Q: What is the target? Its sequence is: MRALLLALAITTTFSGATTAQNGAANFVGSWQANGGGAGTCTIELGNSNGLFGLTASSRLCLGRLGFLNGWKVETNGVSLLGLNGEVIGSFAVNGGELHGHMDDGTAISLAPASGQNLVSTRSGDCIHNPDHGYCADPGEVALPTTFPITAKALHPLAIRQRPTAQSTSLGTIPDGQCFIIEGCTDTSEGAKCHIPEGTGIPSGWVSKHFTQDGTWFVGFQNFC

A: It is an alkaline proteinase inhibitor/outer membrane lipoprotein Omp19 domain-containing protein from an unclassified Devosia, or possibly one domain of it.

Q: Which site does the starting minibinder cover? Its 64 residues are: NDDDDDEFRRRLRRPFRRKRRQLIADYRELEDADDDDSEEGRELRREILRQIDDLLRMYRRVFN

The two are predicted to dock like this:
């Protein structure tokens, strides 16, 4: 038991002290939990680092959900963590809610109660992160306030000759690759940012914000 | 090292103590709200007591 707990704490420490998990702000807040003979209760998903992930709590929840202590973002939803950092439930986004089950097989749905951004399903209601498909964190959406900075692509990014999507492509930055930007300008097609000469990547314009099929996306985060 | 292990164990105990305090407070709140001593109220309080017992068992497995 002690070795397992130390291993879990080491894992949490390895995850880094600055773990604002990508997309976490979309899930922060109160959720109405329903299902599985567990009764009806409210859980809180926090945005503060705890021992095993982000903080979470529950009150008057039956079964395994009564021991909720933490949570983390997953590719298509969230995992709920118990008092020892163990995964006690796994949930996927479905129709503005989270649906899943606890580790004992109990089916649970989580409906937004306050603070969540999952309620919006309409194109244009938010700027989306293209990696996970949910609304981007405010820090991902915001333009850098100083330059130069090293950014990280969240999607394959075309480098354009002019700050417009219709201009000649000079190359592509792979998803996840870091690159330097020296300034940004607002356009009717979203903000566009310039890569300086001499960095080993073609100098040109990349989209901080872009649309695809009527949905707005963020192209990169402001740090690498 | 022993100092880091002691700090980690103190941090790990904190969620357990917080949950225990919350469960005890929940029990008292439900007891105060159930003037009629209803079957529903009794059943919910029994569930809280079971969760306190489960919490104690988890604590002993982790720390003893």
């Amino acid at each position: 038991m002690r070795a397992l707990l130390l291993a879990l704490a080491i894992t949490t420490t390895f995850s880094g002290a600055t773990t604002a998990q990508n997309g976490a702000a979309n899930f922060v807040g109160s959720w109405q939990a329903n299902g599985g003979g567990a009764g009806t209760c409210t859980i809180e998903l926090g945005n503060s680092n705890g021992l095993f992930g982000l903080t979470a709590s529950s009150r008057l929840c039956l079964g395994r959900l009564g021991f909720l202590n933490g949570w983390k973002v997953e590719t298509n939803g969230v995992s709920l963590l118990g008092l020892n950092g163990e995964v006690i439930g796994s949930f996927a986004v479905n129709g503005g809610e989270l649906h899943g089950h606890m580790d004992d097989g109990t089916a649970i749905s989580l409906a937004p109660a306050s603070g969540q951004n999952l309620v919006s399903t309409r194109s244009g209601d938010c700027i989306h992160n293209p990696d996970h498909g949910y609304c981007a964190d405010p820090g991902e959406v915001a333009l850098p306030t100083t330059f130069p900075i090293t950014a990280k692509a969240l999607h394959p990014l075309a480098i354009r000759q002019r700050p417009t999507a219709q201009s000649t492509s000079l190359g592509t930055i792979p998803d996840g690759q870091c690159f330097i930007i020296e300034g940004c300008t607002d356009t009717s097609e979203g903000a566009k940012c310039h890569i300086p000469e001499g960095t080993g990547i073609p100098s040109g314009w990349v989209s901080k914000h872009f649309t695809q099929d009527g949905t707005w996306f963020v192209g990169f985060q402001n740090f690498c | 090292n022993d100092d880091d292990d002691d700090e980690f164990r103190r941090r790990l105990r904190r969620p357990f103590r917080r949950k225990r305090r919350q469960l005890i407070a929940d029990y008292r709140e439900l007891e105060d709200a159930d003037d009629d001593d209803s079957e529903e109220g009794r059943e919910l309080r029994r569930e809280i007591l079971r969760q306190i017992d489960d919490l104690l068992r988890m604590y002993r497995r982790v720390f003893n």

A: Its two helices lie across target Leu51, Phe52, Leu60, Leu62, Phe67 and Leu83. Beside these hydrophobic residues, the target offers a charged Arg59 and backbone groups for hydrogen bonds. All structures and binding effects here, however plausible, are computed rather than measured.

Q: The first candidate carries p.Glu47Gln/p.Ile48Glu in helix 2. How does it fare?

A: It is predicted to be very harmful. Binder Glu47 originally rests against target Leu62, and Ile48 grazes target Leu60; afterwards the binder cannot be placed reliably. Moving a charge beside those leucines may be costly, but neither substitution is isolated.

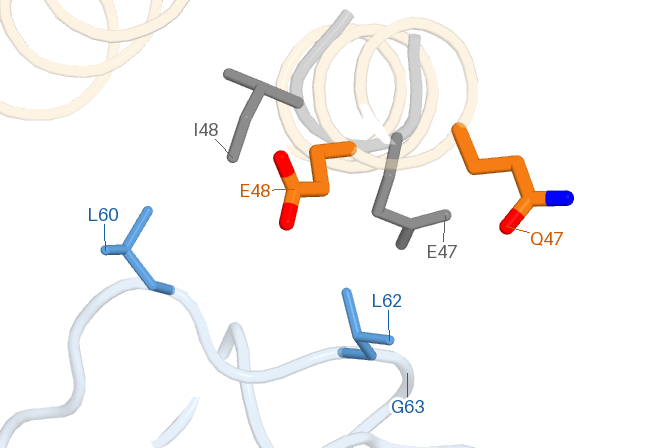
Binder p.Glu47Gln/p.Ile48Glu overlaid on the earlier pose, with old side chains gray, new ones orange, and target Leu60, Leu62 and Gly63 blue. In every panel, a dashed line is a polar contact in that particular model; the discussion ignores those that don't recur across predictions.

Q: What about p.Ile48Leu alone?

A: It is predicted to be harmless, but is not kept. The faint contact with target Leu60 disappears, suggesting that it contributes little.

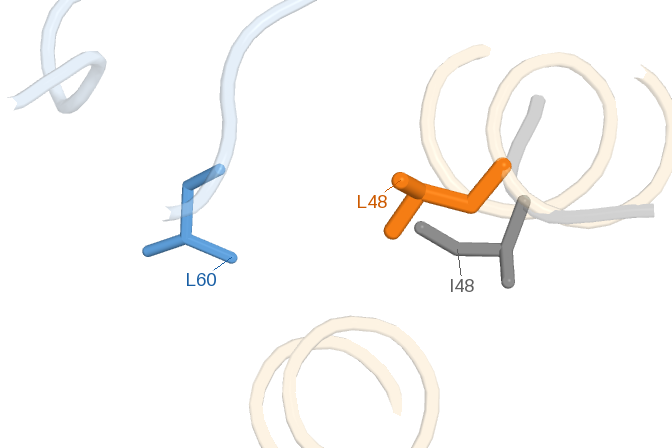
Binder p.Ile48Leu beside target Leu60.

Q: And p.Lys19Arg/p.Met58Leu, one in each helix?

A: A large predicted loss, with no dependable pose. Binder Lys19 normally hydrogen-bonds to the backbone of target Ser58 and Gly66, while Met58 meets target Phe67. Arginine's broader tip may not fit, though the leucine could also be responsible.

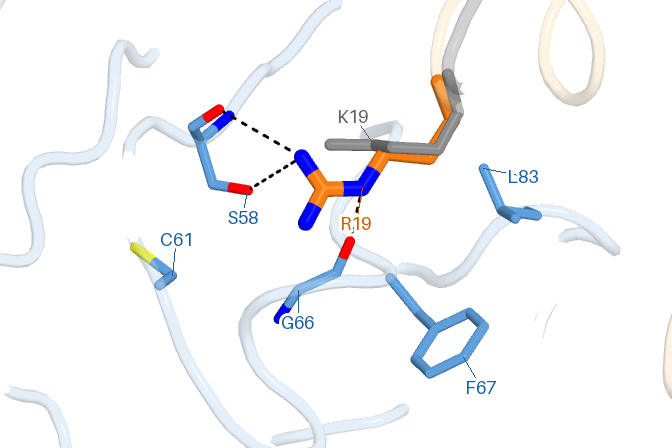
Binder p.Lys19Arg among target Ser58, Gly66, Phe67 and Leu83.

Q: What does p.Arg60Pro/p.Arg61Lys do near the end of helix 2?

A: It is predicted to impair binding, and the placement becomes uncertain. Neither binder arginine touches the target consistently, so contacts don't explain this. Proline may disrupt the helix.

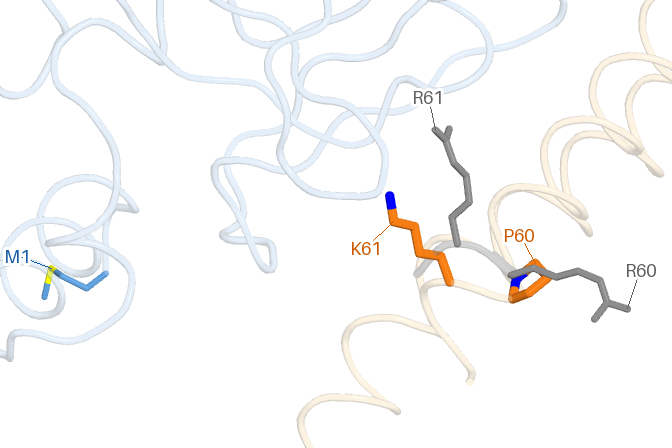
Binder p.Arg60Pro/p.Arg61Lys with target Met1.

Q: How about p.Asp26Met in helix 1?

A: The modelled interface deteriorates. Methionine keeps the aspartate's contact with target Leu60 but cannot form its salt bridge to target Arg59. Binder Gln51 also loses its hydrogen bond to the target Cys61 backbone, and new packing elsewhere apparently fails to compensate.

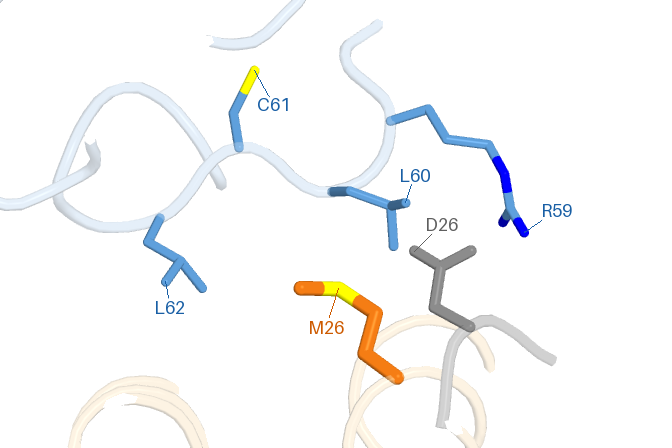
Binder p.Asp26Met near target Arg59, Leu60 and Cys61.

Q: And p.Asp54Glu in helix 2?

A: This is predicted to be helpful and becomes the running best. The longer acid still lies against target Phe67, but the binder shifts. Its Lys19 now meets target Phe67, its Leu44 reaches target Leu62, and its Asp26 hydrogen-bonds to the target Leu60 backbone. These additions seem to outweigh binder Phe8 and Leu12 leaving target Leu51.

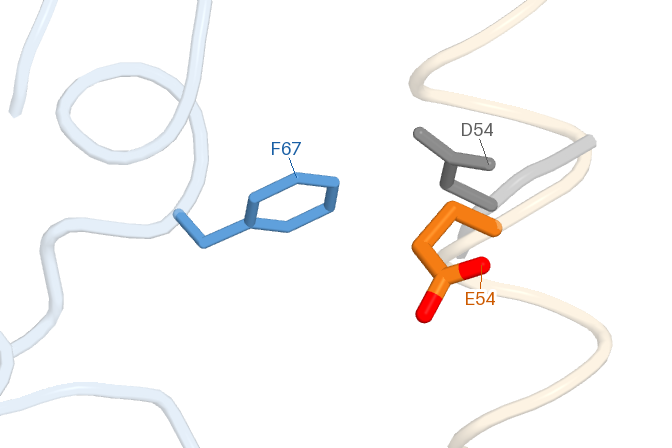
Binder p.Asp54Glu beside target Phe67.

Q: What follows from p.Leu44Thr in the same helix?

A: A predicted gain, which is carried forward. Threonine keeps the contact with target Leu62 as the pose shifts again. Binder Phe8 and Leu12 return to target Leu51, and Phe8 adds target Phe52. A smaller side chain may let both ends of the interface settle together.

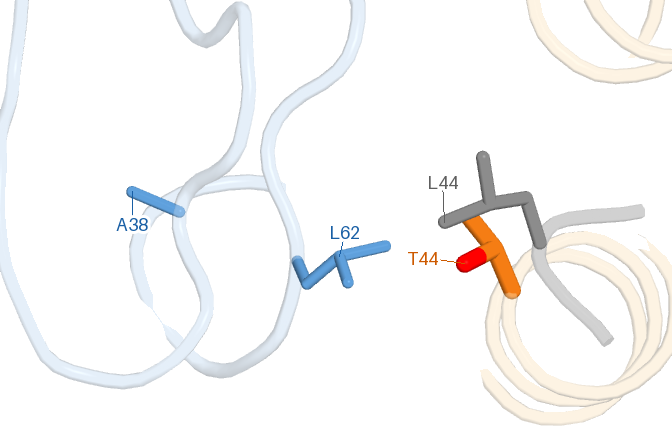
Binder p.Leu44Thr with target Ala38 and Leu62.

Q: How does p.Phe16Lys/p.Ala25Tyr in helix 1 compare?

A: It is predicted to be severely damaging, leaving no trustworthy pose. Binder Phe16 had covered target Leu83, and Ala25 had just brushed target Arg59. Either a charge against leucine or crowding by tyrosine could be the cause.

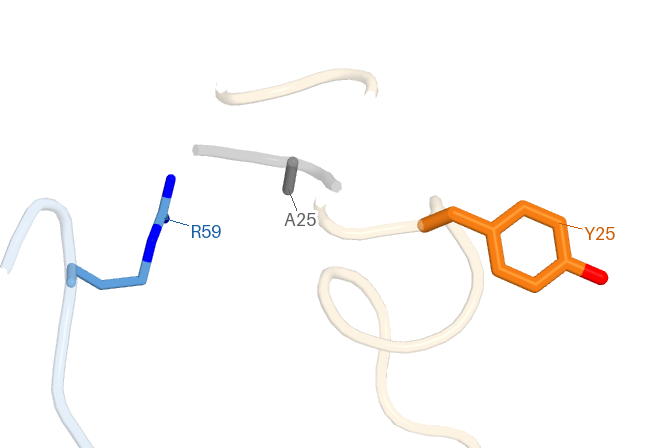
Binder p.Ala25Tyr overlaid on the earlier pose near target Arg59.

Q: What about p.Lys19His?

A: A large predicted loss, with the binder's position unresolved. In the running best, Lys19 hydrogen-bonds to target Ser58 and the backbone of Gly66 and Leu68, while lying along target Gly66, Phe67 and Leu83. Histidine probably lacks the reach and steady charge to replace it.

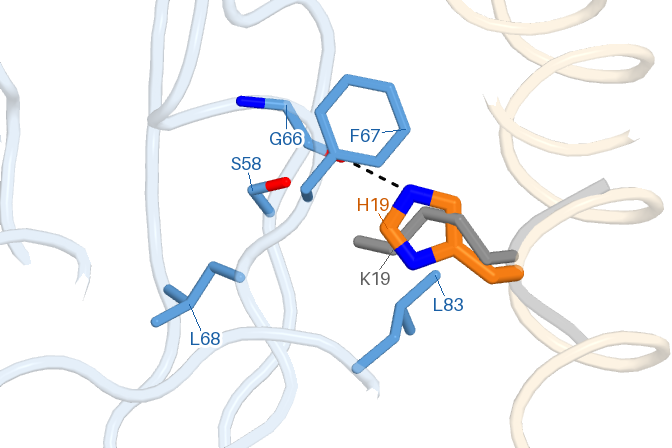
Binder p.Lys19His among target Ser58, Gly66, Phe67, Leu68 and Leu83.

Q: And p.Asp26Asn/p.Gln51His?

A: The pair is predicted to impair binding greatly, and no reliable pose emerges. Asparagine removes the charge that pairs with target Arg59. Histidine may disturb binder Gln51's hydrogen bonds to the backbone of target Cys61 and Gly63. Their effects cannot be separated.

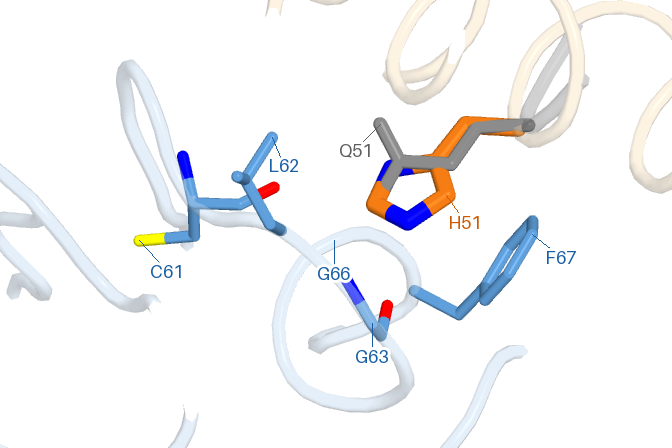
Binder p.Gln51His overlaid on the earlier pose near target Cys61, Gly63 and Phe67.

Q: What does p.Val62Tyr do in helix 2?

A: It is predicted to be tolerated, leaving the running best unchanged. Valine hardly reaches target Asn84, whereas tyrosine leans on it and forms a hydrogen bond. That bond may merely replace one with water.

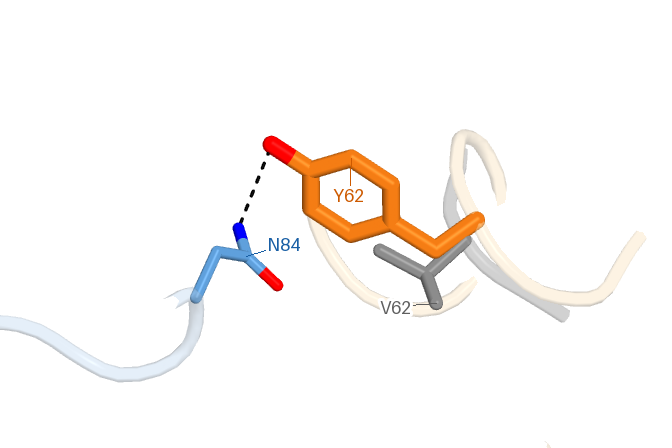
Binder p.Val62Tyr beside target Asn84.

Q: How does p.Lys19Ser fare?

A: It is predicted to be harmful. Serine loses the lysine's hydrogen bonds and only skims target Gly66, Phe67 and Leu83, presumably because it is too short. The salt bridge from binder Asp26 to target Arg59 also goes.

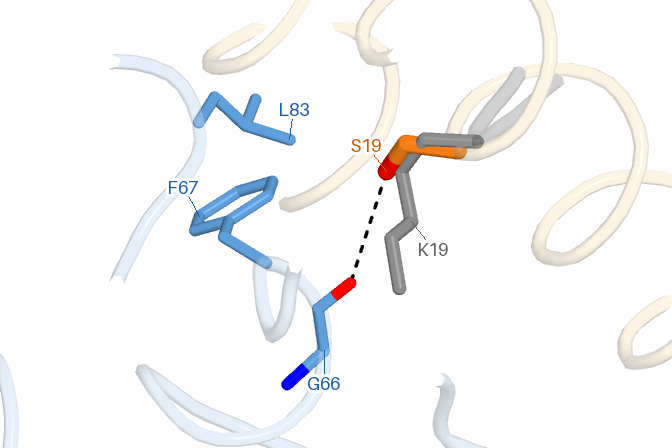
Binder p.Lys19Ser near target Gly66, Phe67 and Leu83, with the old binder overlaid on the new pose.

Q: And p.Gln51Tyr?

A: The modelled interface deteriorates sharply, with no convincing placement. Binder Gln51 sits against target Phe67 and bonds to the neighbouring loop's backbone, where a bulky ring probably lacks room.

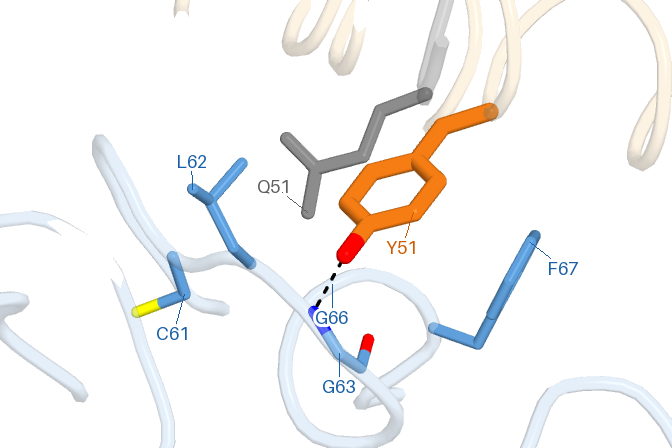
Binder p.Gln51Tyr near target Cys61, Gly63 and Phe67.

Q: What about p.Leu55Phe in helix 2?

A: It is predicted to be harmless, and is not carried forward. The side chain trades target Phe67 for Leu83, plausibly an even hydrophobic exchange, although binder Lys19 loses its bond to target Ser58.

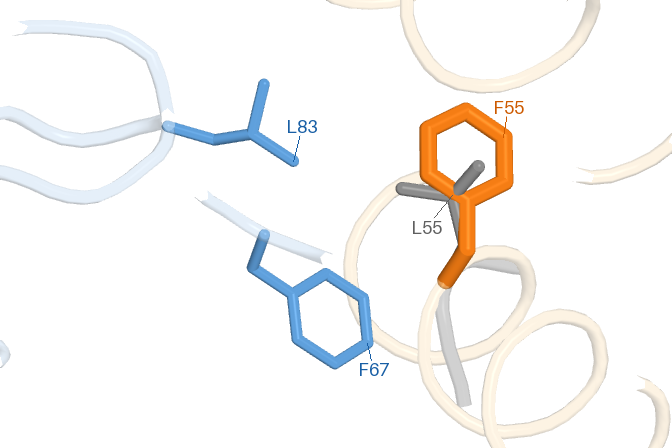
Binder p.Leu55Phe near target Phe67 and Leu83, with the old binder overlaid on the new pose.

Q: How does the candidate with p.Thr44Trp do?

A: It is predicted to be highly damaging. Tryptophan touches target Leu60 as well as Leu62, but binder Phe8 leaves target Leu51 and Phe52, and binder Lys19 leaves target Leu83. As with leucine, bulk here seems to cost distant contacts.

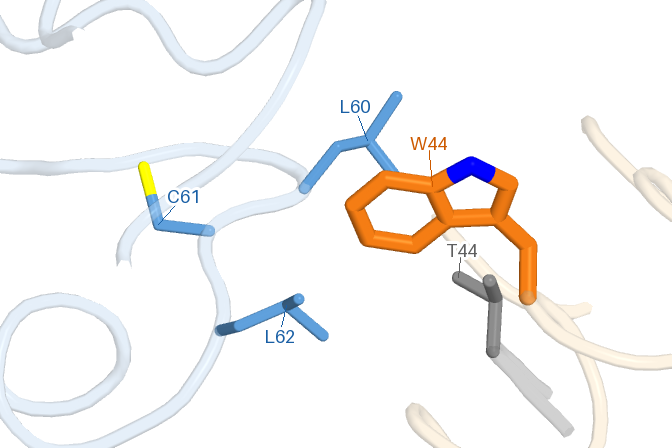
Binder p.Thr44Trp beside target Leu60, Cys61 and Leu62.

Q: And p.Glu29Asn in helix 1?

A: A predicted loss. Glutamate forms a salt bridge with target Arg59 and rests on target Leu60, while asparagine holds neither. Both length and charge probably matter.

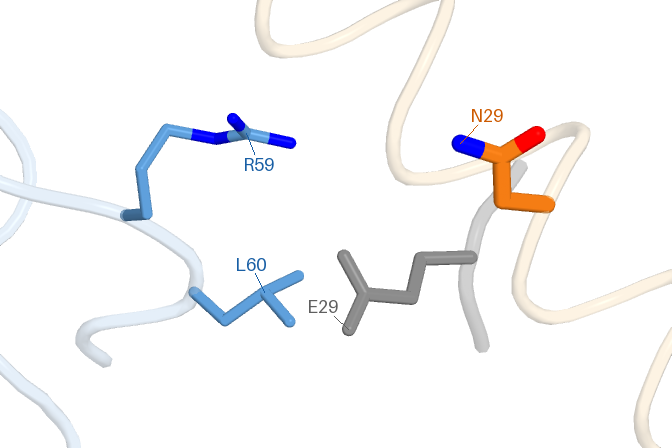
Binder p.Glu29Asn near target Arg59 and Leu60.

Q: What happens with p.Leu23Phe in that helix?

A: The modelled interface improves, giving a new running best. Leucine scarcely reaches target Gly66, but phenylalanine lies against both Gly66 and Phe67. Its ring probably fills space left open by glycine's lack of a side chain.

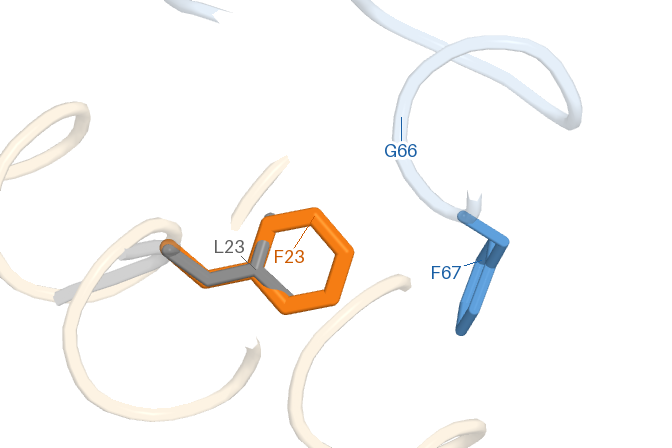
Binder p.Leu23Phe near target Gly66 and Phe67, with the old binder overlaid on the new pose.

Q: And p.Pro15Ile/p.Gln51Asn, one in each helix?

A: The pair is predicted to be advantageous and is kept. Proline only brushes target Asn69 and Leu83; isoleucine settles against both and target Leu51, and may suit the helix better. Asparagine retains target Phe67 but gives up target Leu62 and the backbone hydrogen bonds. Binder Asp26 also loses its salt bridge. Better packing may outweigh these losses, but neither substitution can be credited alone.

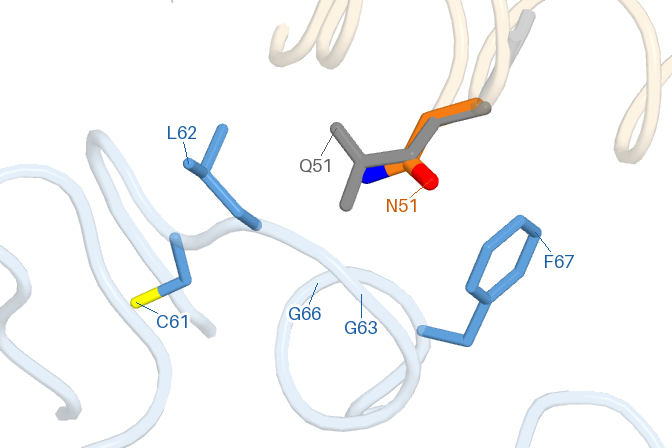
Binder p.Gln51Asn near target Cys61, Leu62, Gly63 and Phe67.

Q: Which design is best overall?

A: The one carrying p.Pro15Ile/p.Leu23Phe/p.Leu44Thr/p.Gln51Asn/p.Asp54Glu, a large predicted gain over the start with a confidently modelled interface. Its sequence is: NDDDDDEFRRRLRRIFRRKRRQFIADYRELEDADDDDSEEGRETRREILRNIDELLRMYRRVFN

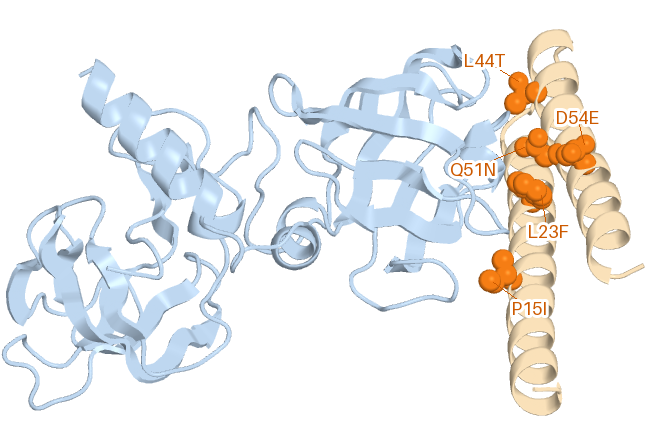
The final complex, with the target pale blue, the binder pale orange and side chains that differ from the start as orange spheres.

Q: What does this target want from a binder?

A: The predictions favor broad hydrophobic coverage around binder Lys19, whose long chain and charged tip reach target Ser58 and nearby backbone. Binder Phe8, Leu12, Ile15 and Phe16 cover target Leu51, Phe52 and Leu83. Target Phe67 is surrounded by the binder's aromatic Phe23, along with Asn51, Glu54, Leu55 and Met58.

They also favor a small threonine at binder position 44 against target Leu62, and glutamate at 29 facing target Arg59. Aspartate is preferred to methionine at binder position 26, although its salt bridge appears dispensable.

In the binder, they argue against replacing Lys19 or placing bulky rings at 44 or 51 and, less certainly, against charge at 16 or 48 and proline at 60. An added contact seems useful only when the rest of the interface stays seated.